Scientist: The target is a bacterial type IV restriction endonuclease Mrr domain-containing protein: MRSSQEIKLHDTIIATLKNLYTNRGAVSVATINDKIPPAFDGVGVDLIIKSQFKMIFKVETESTVTEGSAIHWKQISEKAGLFYLLVPEPLKTEASAIIKQLAIPKIIVSTYRIVDNKLRFGNLP

The starting binder is a nanobody, numbered sequentially along its chain: EVQLVESGGGLVQPGGSLRLSCAASGFTFSNHQMSWVRQAPGKGLEWVADILADGSATYYVDSVKGRFTISRDNAKKSLYLQMNSLRAEDTAVYYCAREVFDDRYYELTLHRGQGTLVTVSS

This is the structural model for those sequences.
């Protein structure tokens, strides 16, 4: 279960990505915080960004990088064209091990980390 | 030129209330998540509260939950912090801050104003 700080971080990341891709000219950006949250193949997701490509995003935080969450990663990845999984950078190795163990195809791992009061991202599209 | 100007600070007794305001200019206010952060004497910056760009969600550090309320008025380009049941430990300089994404480095940073002093003392 996410702590209050994890919830804030999760929603901050989602808002940041929405703004980034809207400013880059995305046709639409749907997020889990909308009145009608996006789903993909019946699985709730954090963002769906529609531009030249449809990109699916799931944002994990410290408490949610788990095999239990990865069941949903697999469901999404099996049908999505572009699926980005954002994880805390210190947990990238753990996330990669779970992905390998569950043989999850086509998933792209992106990272985030707080350094000197800055939220820094890695491997974003 | 981006500006964030805080106001509404002052001296107040424990249990009292204050309402802080932040006037924003020089950017599209409604596109930015906004924060209040504070710095107590001799301490580092502490995050206090966040509000999403459209006001649809608010977040608080545990020590202020139930006492402080963050709000925004996008038409007036203004951010607010209603502080109730103030305590001595709330004494700090309070800063309005906007989150700024640097696309060159893929970094989200905070740009803050000059601050407004809140002193809670008997």
């Amino acid at each position: 279960m996410r702590s209050s700080q994890e919830i804030k971080l999760h929603d901050t990341i989602i808002a940041t990505l929405k703004n980034l891709y809207t400013n880059r000219g995305a046709v639409s950006v749907a997020t889990i915080n909308d009145k009608i949250p996006p789903a993909f193949d019946g699985v709730g997701v954090d963002l769906i960004i529609k531009s030249q490509f449809k990109m699916i995003f799931k944002v994990e935080t410290e408490s949610t990088v788990t095999e239990g969450s990865a069941i949903h990663w697999k469901q999404i990845s099996e049908k999505a064209g572009l699926f980005y999984l954002l994880v805390p950078e210190p947990l990238k190795t753990e996330a990669s091990a779970i992905i390998k163990q569950l043989a999850i195809p086509k998933i792209i791992v992106s990272t985030y980390r707080i350094v000197d009061n800055k939220l820094r991202f890695g491997n974003l599209p | 030129e981006v500006q964030l100007v805080e106001s509404g600070g002052g001296l107040v007794q424990p249990g009292g209330s204050l309402r802080l305001s932040c006037a924003a200019s020089g950017f599209t206010f409604s596109n930015h998540q906004m924060s209040w952060v504070r710095q107590a004497p001799g301490k580092g910056l502490e995050w206090v509260a966040d509000i999403l760009a459209d006001g649809s969600a608010t977040y608080y550090v545990d020590s202020v939950k139930g006492r402080f309320t963050i709000s925004r008025d996008n038409a007036k380009k203004s951010l607010y912090l209603q502080m109730n049941s103030l305590r001595a430990e709330d004494t700090a300089v309070y800063y309005c801050a906007r989150e700024v994404f640097d696309d060159r480095y893929y970094e989200l940073t905070l740009h803050r104003g000059q601050g407004t002093l809140v002193t809670v003392s008997s």

All the structures and binding effects we discuss are computed predictions rather than measurements.

The first design makes the binder changes Tyr59→Ala and Phe101→Tyr. In CDR2, Tyr59 lies against target Ile7, Lys8 and Asp11, hydrogen-bonding to Asp11. In CDR3, Phe101 meets target Thr16, Leu20 and Phe121. What's this pair likely to do to binding?

Colleague: Likely diminish it greatly, so the starting binder remains our template, the design we build on. No reliable bound arrangement emerges. Alanine gives up both ring and hydrogen bond, while tyrosine brings a hydroxyl to a largely nonpolar patch. Either could be responsible.

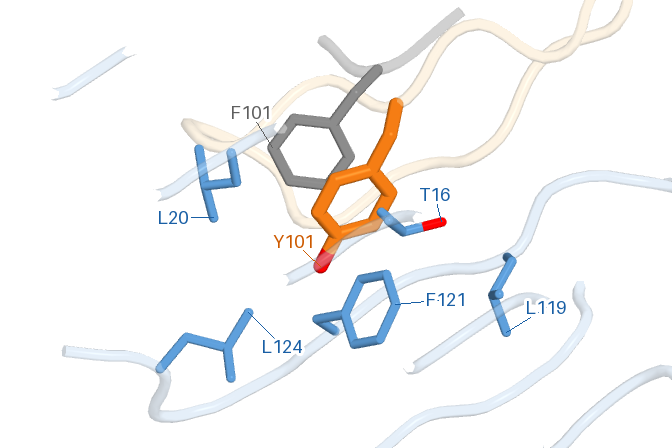
Binder Phe101→Tyr, with the old side chain gray, the new one orange, and target residues including Thr16, Leu20 and Phe121 blue. In every panel, a dashed line is a polar contact in that particular model; the text follows the consensus of the predictions, so the two can differ.

Scientist: Next, Tyr59→His alters that same contact with the target helix, and Glu107→Val replaces a CDR3 residue salt-bridged to target Arg120. How should binding compare with the template?

Colleague: It's likely to be severely impaired, and the binder can't be placed with confidence. Valine cannot form a salt bridge, and the shorter histidine may not reach target Asp11, but their effects can't be separated here.

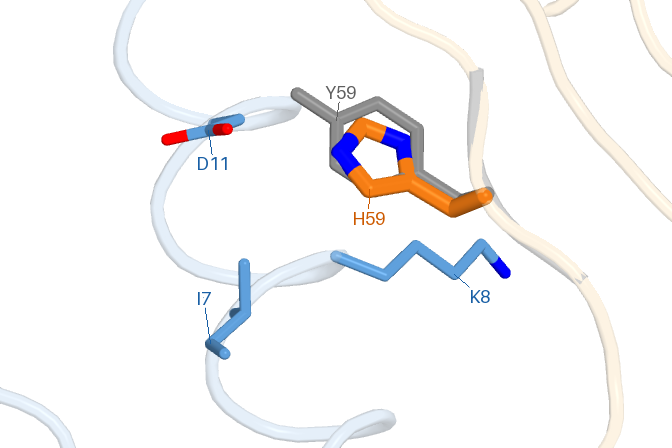
Binder Tyr59→His beside target Ile7, Lys8 and Asp11.

Scientist: Binder Leu108, in CDR3, rests against Leu119 on a target strand, and their backbones share a hydrogen bond. How does Leu108→Gly change binding?

Colleague: It sharply erodes predicted binding, leaving no trustworthy complex. Glycine can still make backbone hydrogen bonds, so the side chain probably matters, both for covering nonpolar surface and for limiting the loop's flexibility.

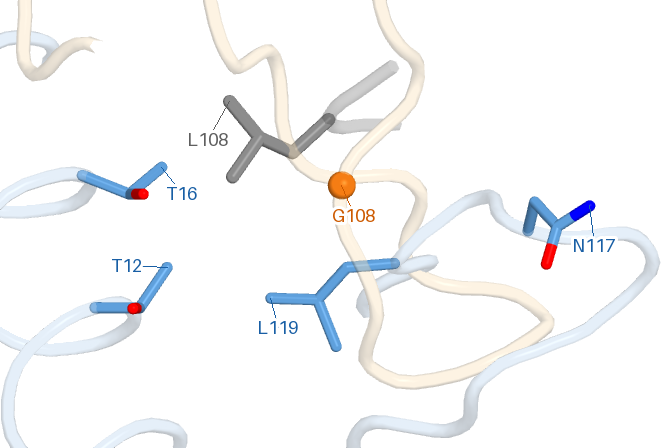
Binder Leu108→Gly with target Thr12, Thr16, Asn117 and Leu119.

Scientist: Take Leu108→Trp at that site, together with Tyr106→Phe. Binder Tyr106 touches target Phe121 and Leu124, pairs backbones with Phe121 and hydrogen-bonds to target Arg24. What's the likely effect on binding?

Colleague: Likely a large loss, with no dependable placement. Tryptophan may be too bulky beside the strand, and phenylalanine lacks the hydroxyl that presumably engages Arg24. Either or both could be at fault.

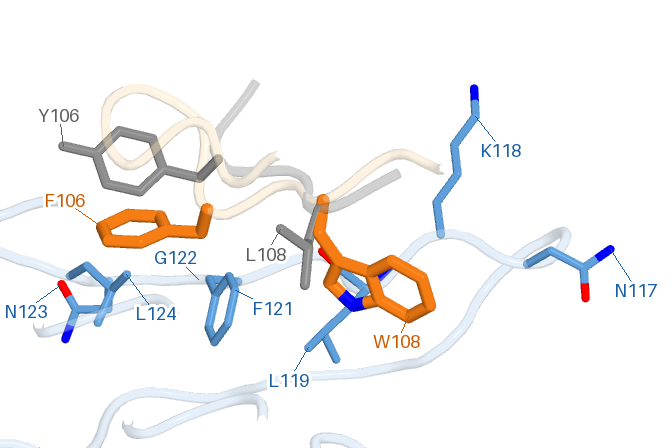
Binder Tyr106→Phe and Leu108→Trp near target Lys118, Leu119, Phe121 and Leu124.

Scientist: Further along CDR3 come Thr109→Ser and Leu110→Met. Thr109 leans on target Lys118, while Leu110 has no consistent target contact. What's expected relative to the template?

Colleague: Binding is likely improved, and this becomes the template. Ser109 keeps the Lys118 contact, and Met110 still has no regular partner. The gains appear nearby: binder Tyr106 now touches target Leu20 and hydrogen-bonds to the backbone of target Pro125, and binder Glu107 rests against Lys118. Perhaps one or both changes let the loop settle more closely.

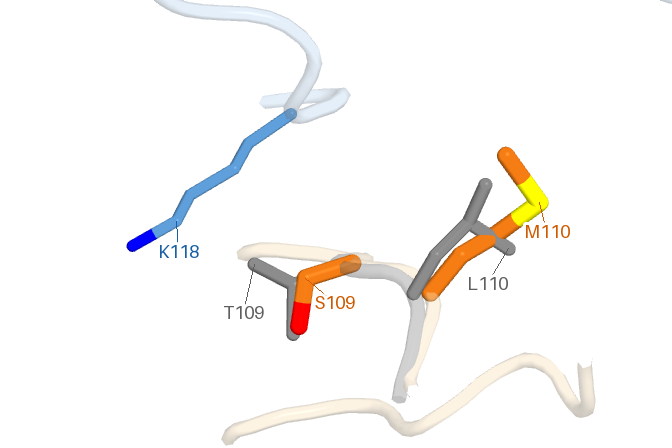
Binder Thr109→Ser and Leu110→Met with target Lys118.

Scientist: How does Phe101→Met change binding, given that the binder's ring sits against target Thr16, Leu20 and Phe121?

Colleague: It's predicted to erode binding badly, and no clear binding position remains. Methionine is hydrophobic too, but slender and flexible. That suggests this patch between helix and strand needs the broad, rigid face of a ring.

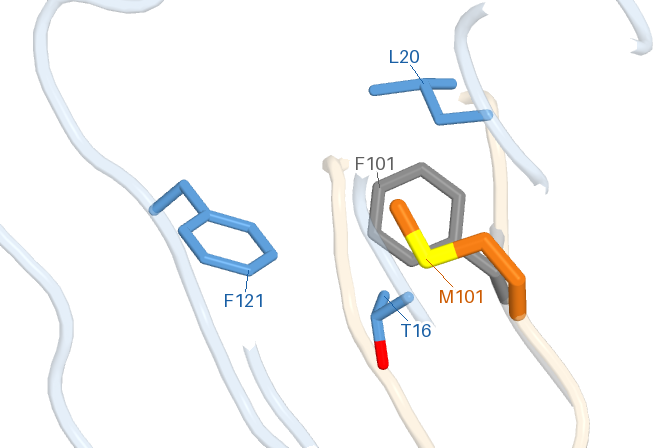
Binder Phe101→Met among target Thr16, Leu20 and Phe121.

Scientist: Now Glu99→Phe with Leu108→Ile, both in CDR3. Glu99 only grazes target Thr12, and Leu108 pairs with target Leu119. What are they likely to do to binding?

Colleague: Likely weaken it greatly. The complex is too uncertain to read contacts from. A large ring replacing a charged residue near the base of CDR3 might distort the loop, though this design alone can't tell us which change is responsible.

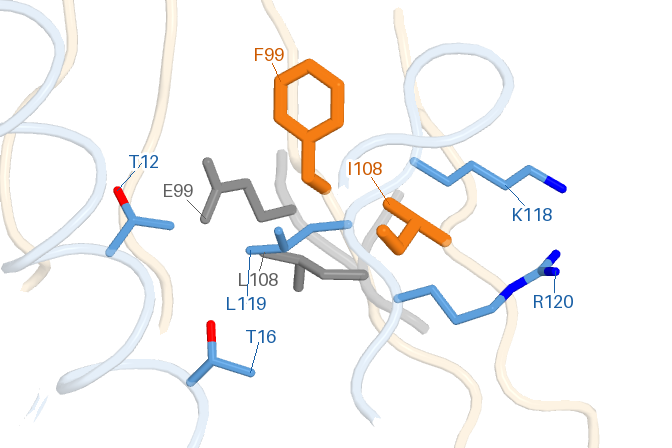
Binder Glu99→Phe and Leu108→Ile near target Thr12, Thr16 and Leu119.

Scientist: Another design combines Phe101→Ile, at the patch around target Leu20, with Asp103→Glu. In the template, Asp103 of CDR3 forms a salt bridge with target Arg24. How should it compare?

Colleague: Likely far below the template, without a credible bound structure. Glutamate keeps the charge but lengthens its reach, and branched isoleucine can't reproduce a flat ring. The methionine result makes me suspect the lost ring, without clearing glutamate.

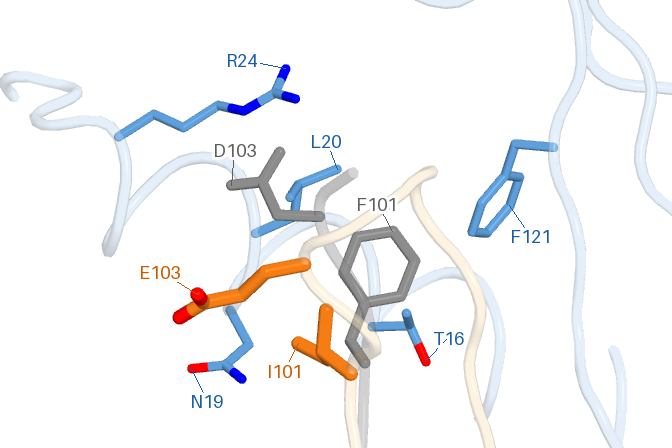
Binder Phe101→Ile and Asp103→Glu with target Thr16, Leu20, Arg24 and Phe121.

Scientist: How do Leu52→Phe and Asp103→Ala change binding? Leu52, in CDR2, just brushes target Asn33, and Asp103 has that bridge to target Arg24.

Colleague: They boost predicted binding, and both enter the template. Phe52 lies against Asp11 and Ala15 on the target helix, while Ala103 only skims target Leu20 and Arg24. The larger ring plausibly covers surface that leucine misses. Alanine's own contribution is unclear, but the salt bridge appears dispensable in this combination.

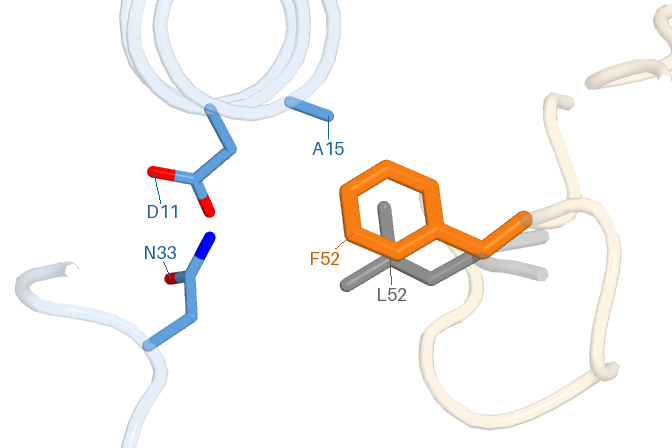
Binder Leu52→Phe beside target Asp11, Ala15 and Asn33.

Scientist: Then Phe52→Ile alters that contact with target Asp11 and Ala15, while Leu108→Val alters the one with target Leu119. What's that likely to do to binding?

Colleague: Likely reduce it steeply, with the binder's position left unresolved. Both replacements are smaller and branch close to the backbone, so they may fall short of the helix and strand at the same time.

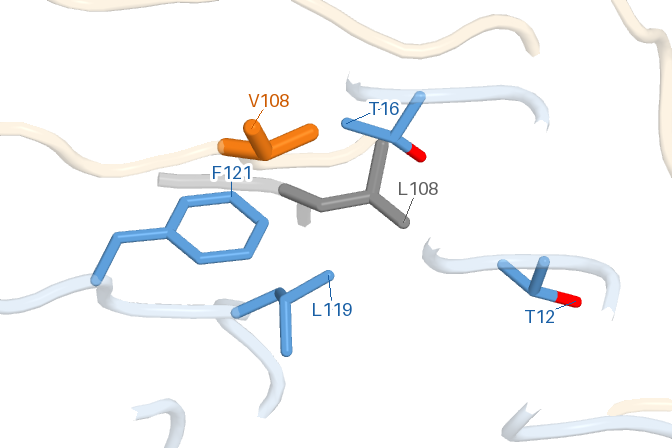
Binder Leu108→Val with target Thr12, Thr16, Leu119 and Phe121.

Scientist: Consider Leu108→Ile alone, where the binder's leucine touches and pairs backbones with target Leu119. What's expected against the template?

Colleague: Likely improved binding, so Ile108 is carried forward. It keeps both interactions with Leu119 and adds contacts with target Thr16 and Phe121. Isoleucine is the same size as leucine, so its shape seems to fit better between helix and strand. That also points toward Glu99→Phe as the trouble in the earlier pairing, although the template differs.

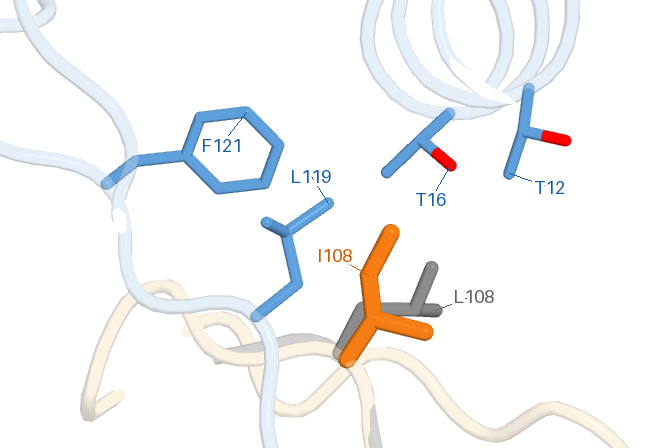
Binder Leu108→Ile among target Thr12, Thr16, Leu119 and Phe121.

Scientist: How do Phe101→Leu and Ser109→Lys change binding? Phe101 still covers target Thr16, Leu20 and Phe121, and Ser109 touches target Lys118.

Colleague: They erode modelled binding heavily, and the binder sits differently. Leu101 now meets target Ile114, Asn117 and Lys118, with a backbone hydrogen bond to Asn117, while Lys109 scarcely reaches target Gln5. Losing the ring may release the original patch, and a positive charge beside Lys118 may be repelled. New contacts needn't mean a better interface.

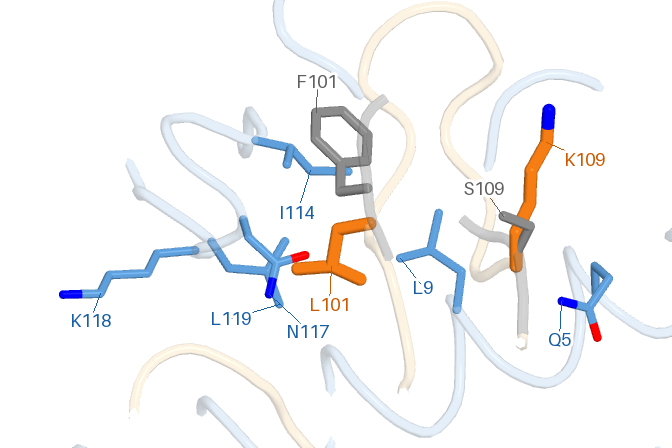
Binder Phe101→Leu and Ser109→Lys, overlaid on the old binder, with target Gln5, Ile114, Asn117 and Lys118.

Scientist: Next are Tyr106→Asp and Ile108→Gln. Tyr106 engages target Arg24, Phe121, Leu124 and Pro125, and Ile108 contacts target Thr16, Leu119 and Phe121. What's likely to happen to binding?

Colleague: It likely drops a long way, and no convincing complex forms. Both changes put polar groups against mostly hydrophobic surface. Aspartate could in principle attract Arg24, but that probably can't repay the lost packing.

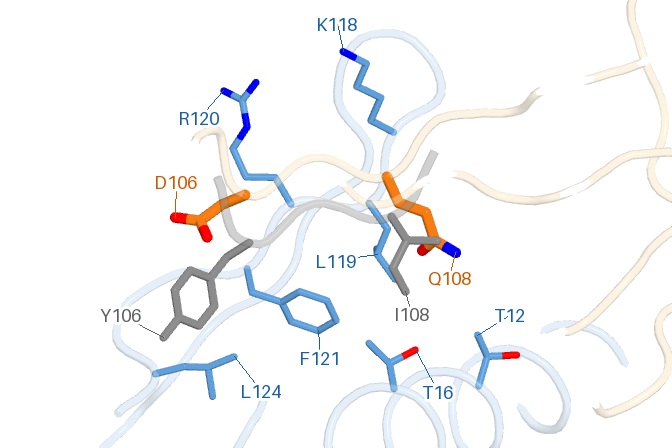
Binder Tyr106→Asp and Ile108→Gln near target Thr16, Leu119, Phe121 and Leu124.

Scientist: In CDR1, binder Gln33 hydrogen-bonds to target Thr12. Where should Gln33→Met stand relative to the template?

Colleague: Its binding is likely much impaired, with no secure placement. Methionine is similar in size but lacks the amide, which suggests that the hydrogen bond matters more than simply filling the space.

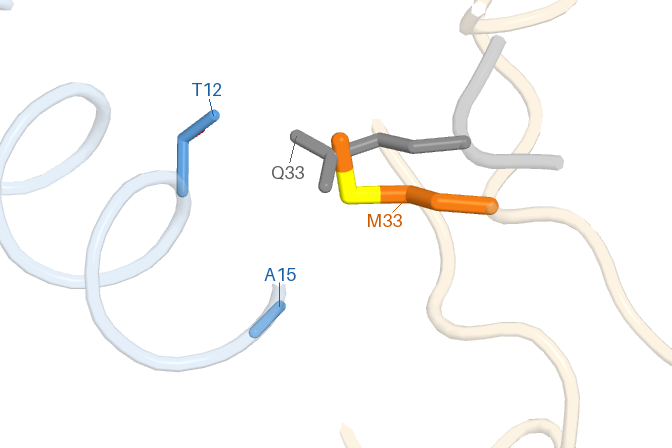
Binder Gln33→Met beside target Thr12 and Ala15.

Scientist: How does binding change with Phe52→Leu and Tyr105→Glu? Phe52 rests on target Asp11 and Ala15, and Tyr105, in CDR3, makes only glancing contact with target Arg120.

Colleague: Predicted binding weakens, so the template stays. Leu52 only brushes target Ala15 and Asn33. Glu105 remains at the fringe of Arg120 and forms no salt bridge despite the opposite charge. The lost helix packing seems the likelier cause.

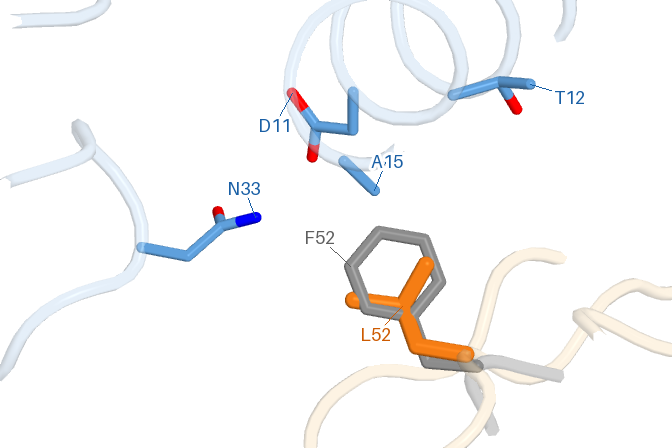
Binder Phe52→Leu with target Asp11, Thr12, Ala15 and Asn33.

Scientist: Now Arg104→Gly with Ile108→Leu. Arg104, in CDR3, has no lasting target contact, while Ile108 meets target Thr16, Leu119 and Phe121. What are these likely to do to binding?

Colleague: Likely diminish it greatly, leaving the bound arrangement uncertain. Leucine presumably gives back isoleucine's gain, but earlier templates accommodate it, so contacts alone don't explain a loss this large. Glycine may loosen CDR3, or arginine may help support its shape.

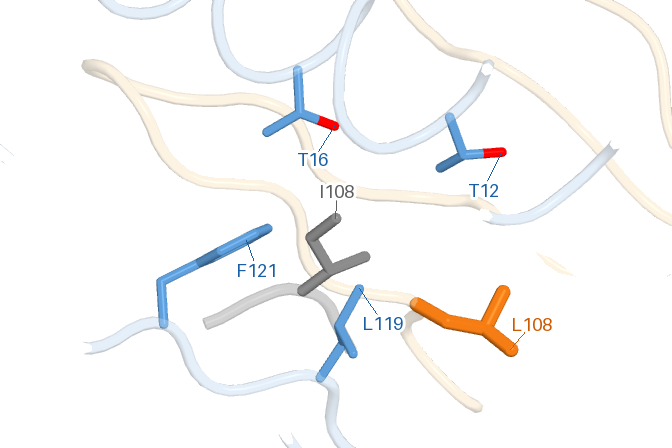
Binder Ile108→Leu near target Thr12, Thr16, Leu119 and Phe121.

Scientist: And Phe52→Leu by itself, replacing the ring on target Asp11 and Ala15? How should that compare with the template?

Colleague: Binding is likely impaired. Leu52 has only a faint contact with target Asn33, and the helix packing is gone. This isolates position 52 and supports the idea that the ring contributes to the earlier gain alongside Asp103→Ala.

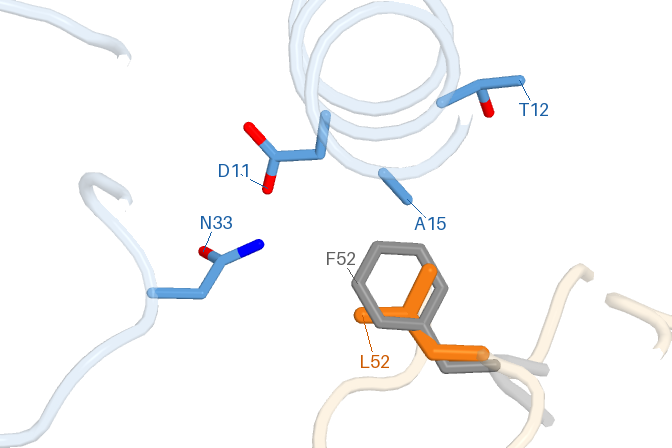
Binder Phe52→Leu beside target Asp11, Thr12, Ala15 and Asn33.

Scientist: Which design comes out best overall?

Colleague: The one carrying Leu52→Phe, Asp103→Ala, Leu108→Ile, Thr109→Ser and Leu110→Met. It's predicted to bind far better than the starting nanobody, with a confidently modelled interface. Its sequence is: EVQLVESGGGLVQPGGSLRLSCAASGFTFSNHQMSWVRQAPGKGLEWVADIFADGSATYYVDSVKGRFTISRDNAKKSLYLQMNSLRAEDTAVYYCAREVFDARYYEISMHRGQGTLVTVSS

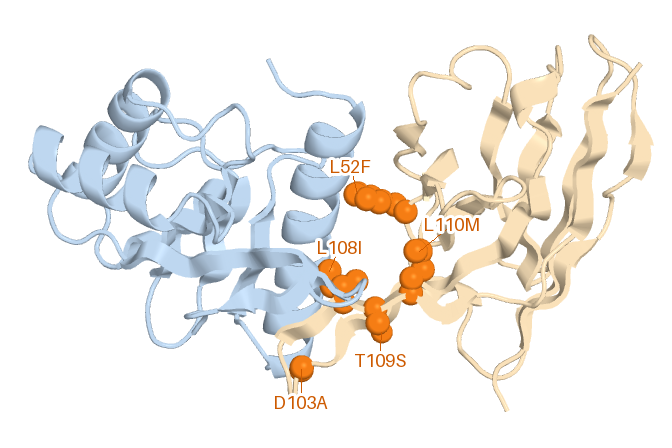
The whole final complex, with the target pale blue, the binder pale orange and the side chains that differ from the start as orange spheres.

Scientist: So what does this target want from a binder?

Colleague: The predictions favor a hold on two neighboring surfaces. Along the target's first helix, they favor aromatic rings mixed with polar partners. Binder Phe52 covers target Asp11 and Ala15, binder Tyr59 lies along target Ile7, Lys8 and Asp11, and binder Gln33 offers an amide to target Thr12. The framework joins in, with Trp47 against target Gln5 and Lys8, Asp50 salt-bridged to that lysine, and Asp62 and Lys65 hydrogen-bonded to target Ser4, though no design varies those four positions.

At the target strand and the hydrophobic patch beside it, they favor a closely fitted CDR3, with phenylalanine at 101, tyrosine at 106 and isoleucine at 108, all touching target Phe121. The backbones of 106 and 108 pair with target Phe121 and Leu119. Next to them, acidic Glu107 bridges to target Lys118 and Arg120, and small Ser109 fits against that lysine.

The clearest things to avoid, each predicted from a single change, are methionine at binder 33 or 101, glycine at 108 and giving up the ring at 52. Paired changes also caution, less directly, against replacing Tyr59, Tyr106 or Glu107, adding bulk at 99, putting glycine at 104 or lysine at 109, and making 108 smaller, bulkier or polar. At the hydrophobic positions, the predictions favor a particular shape, and another nonpolar side chain is often a poor substitute.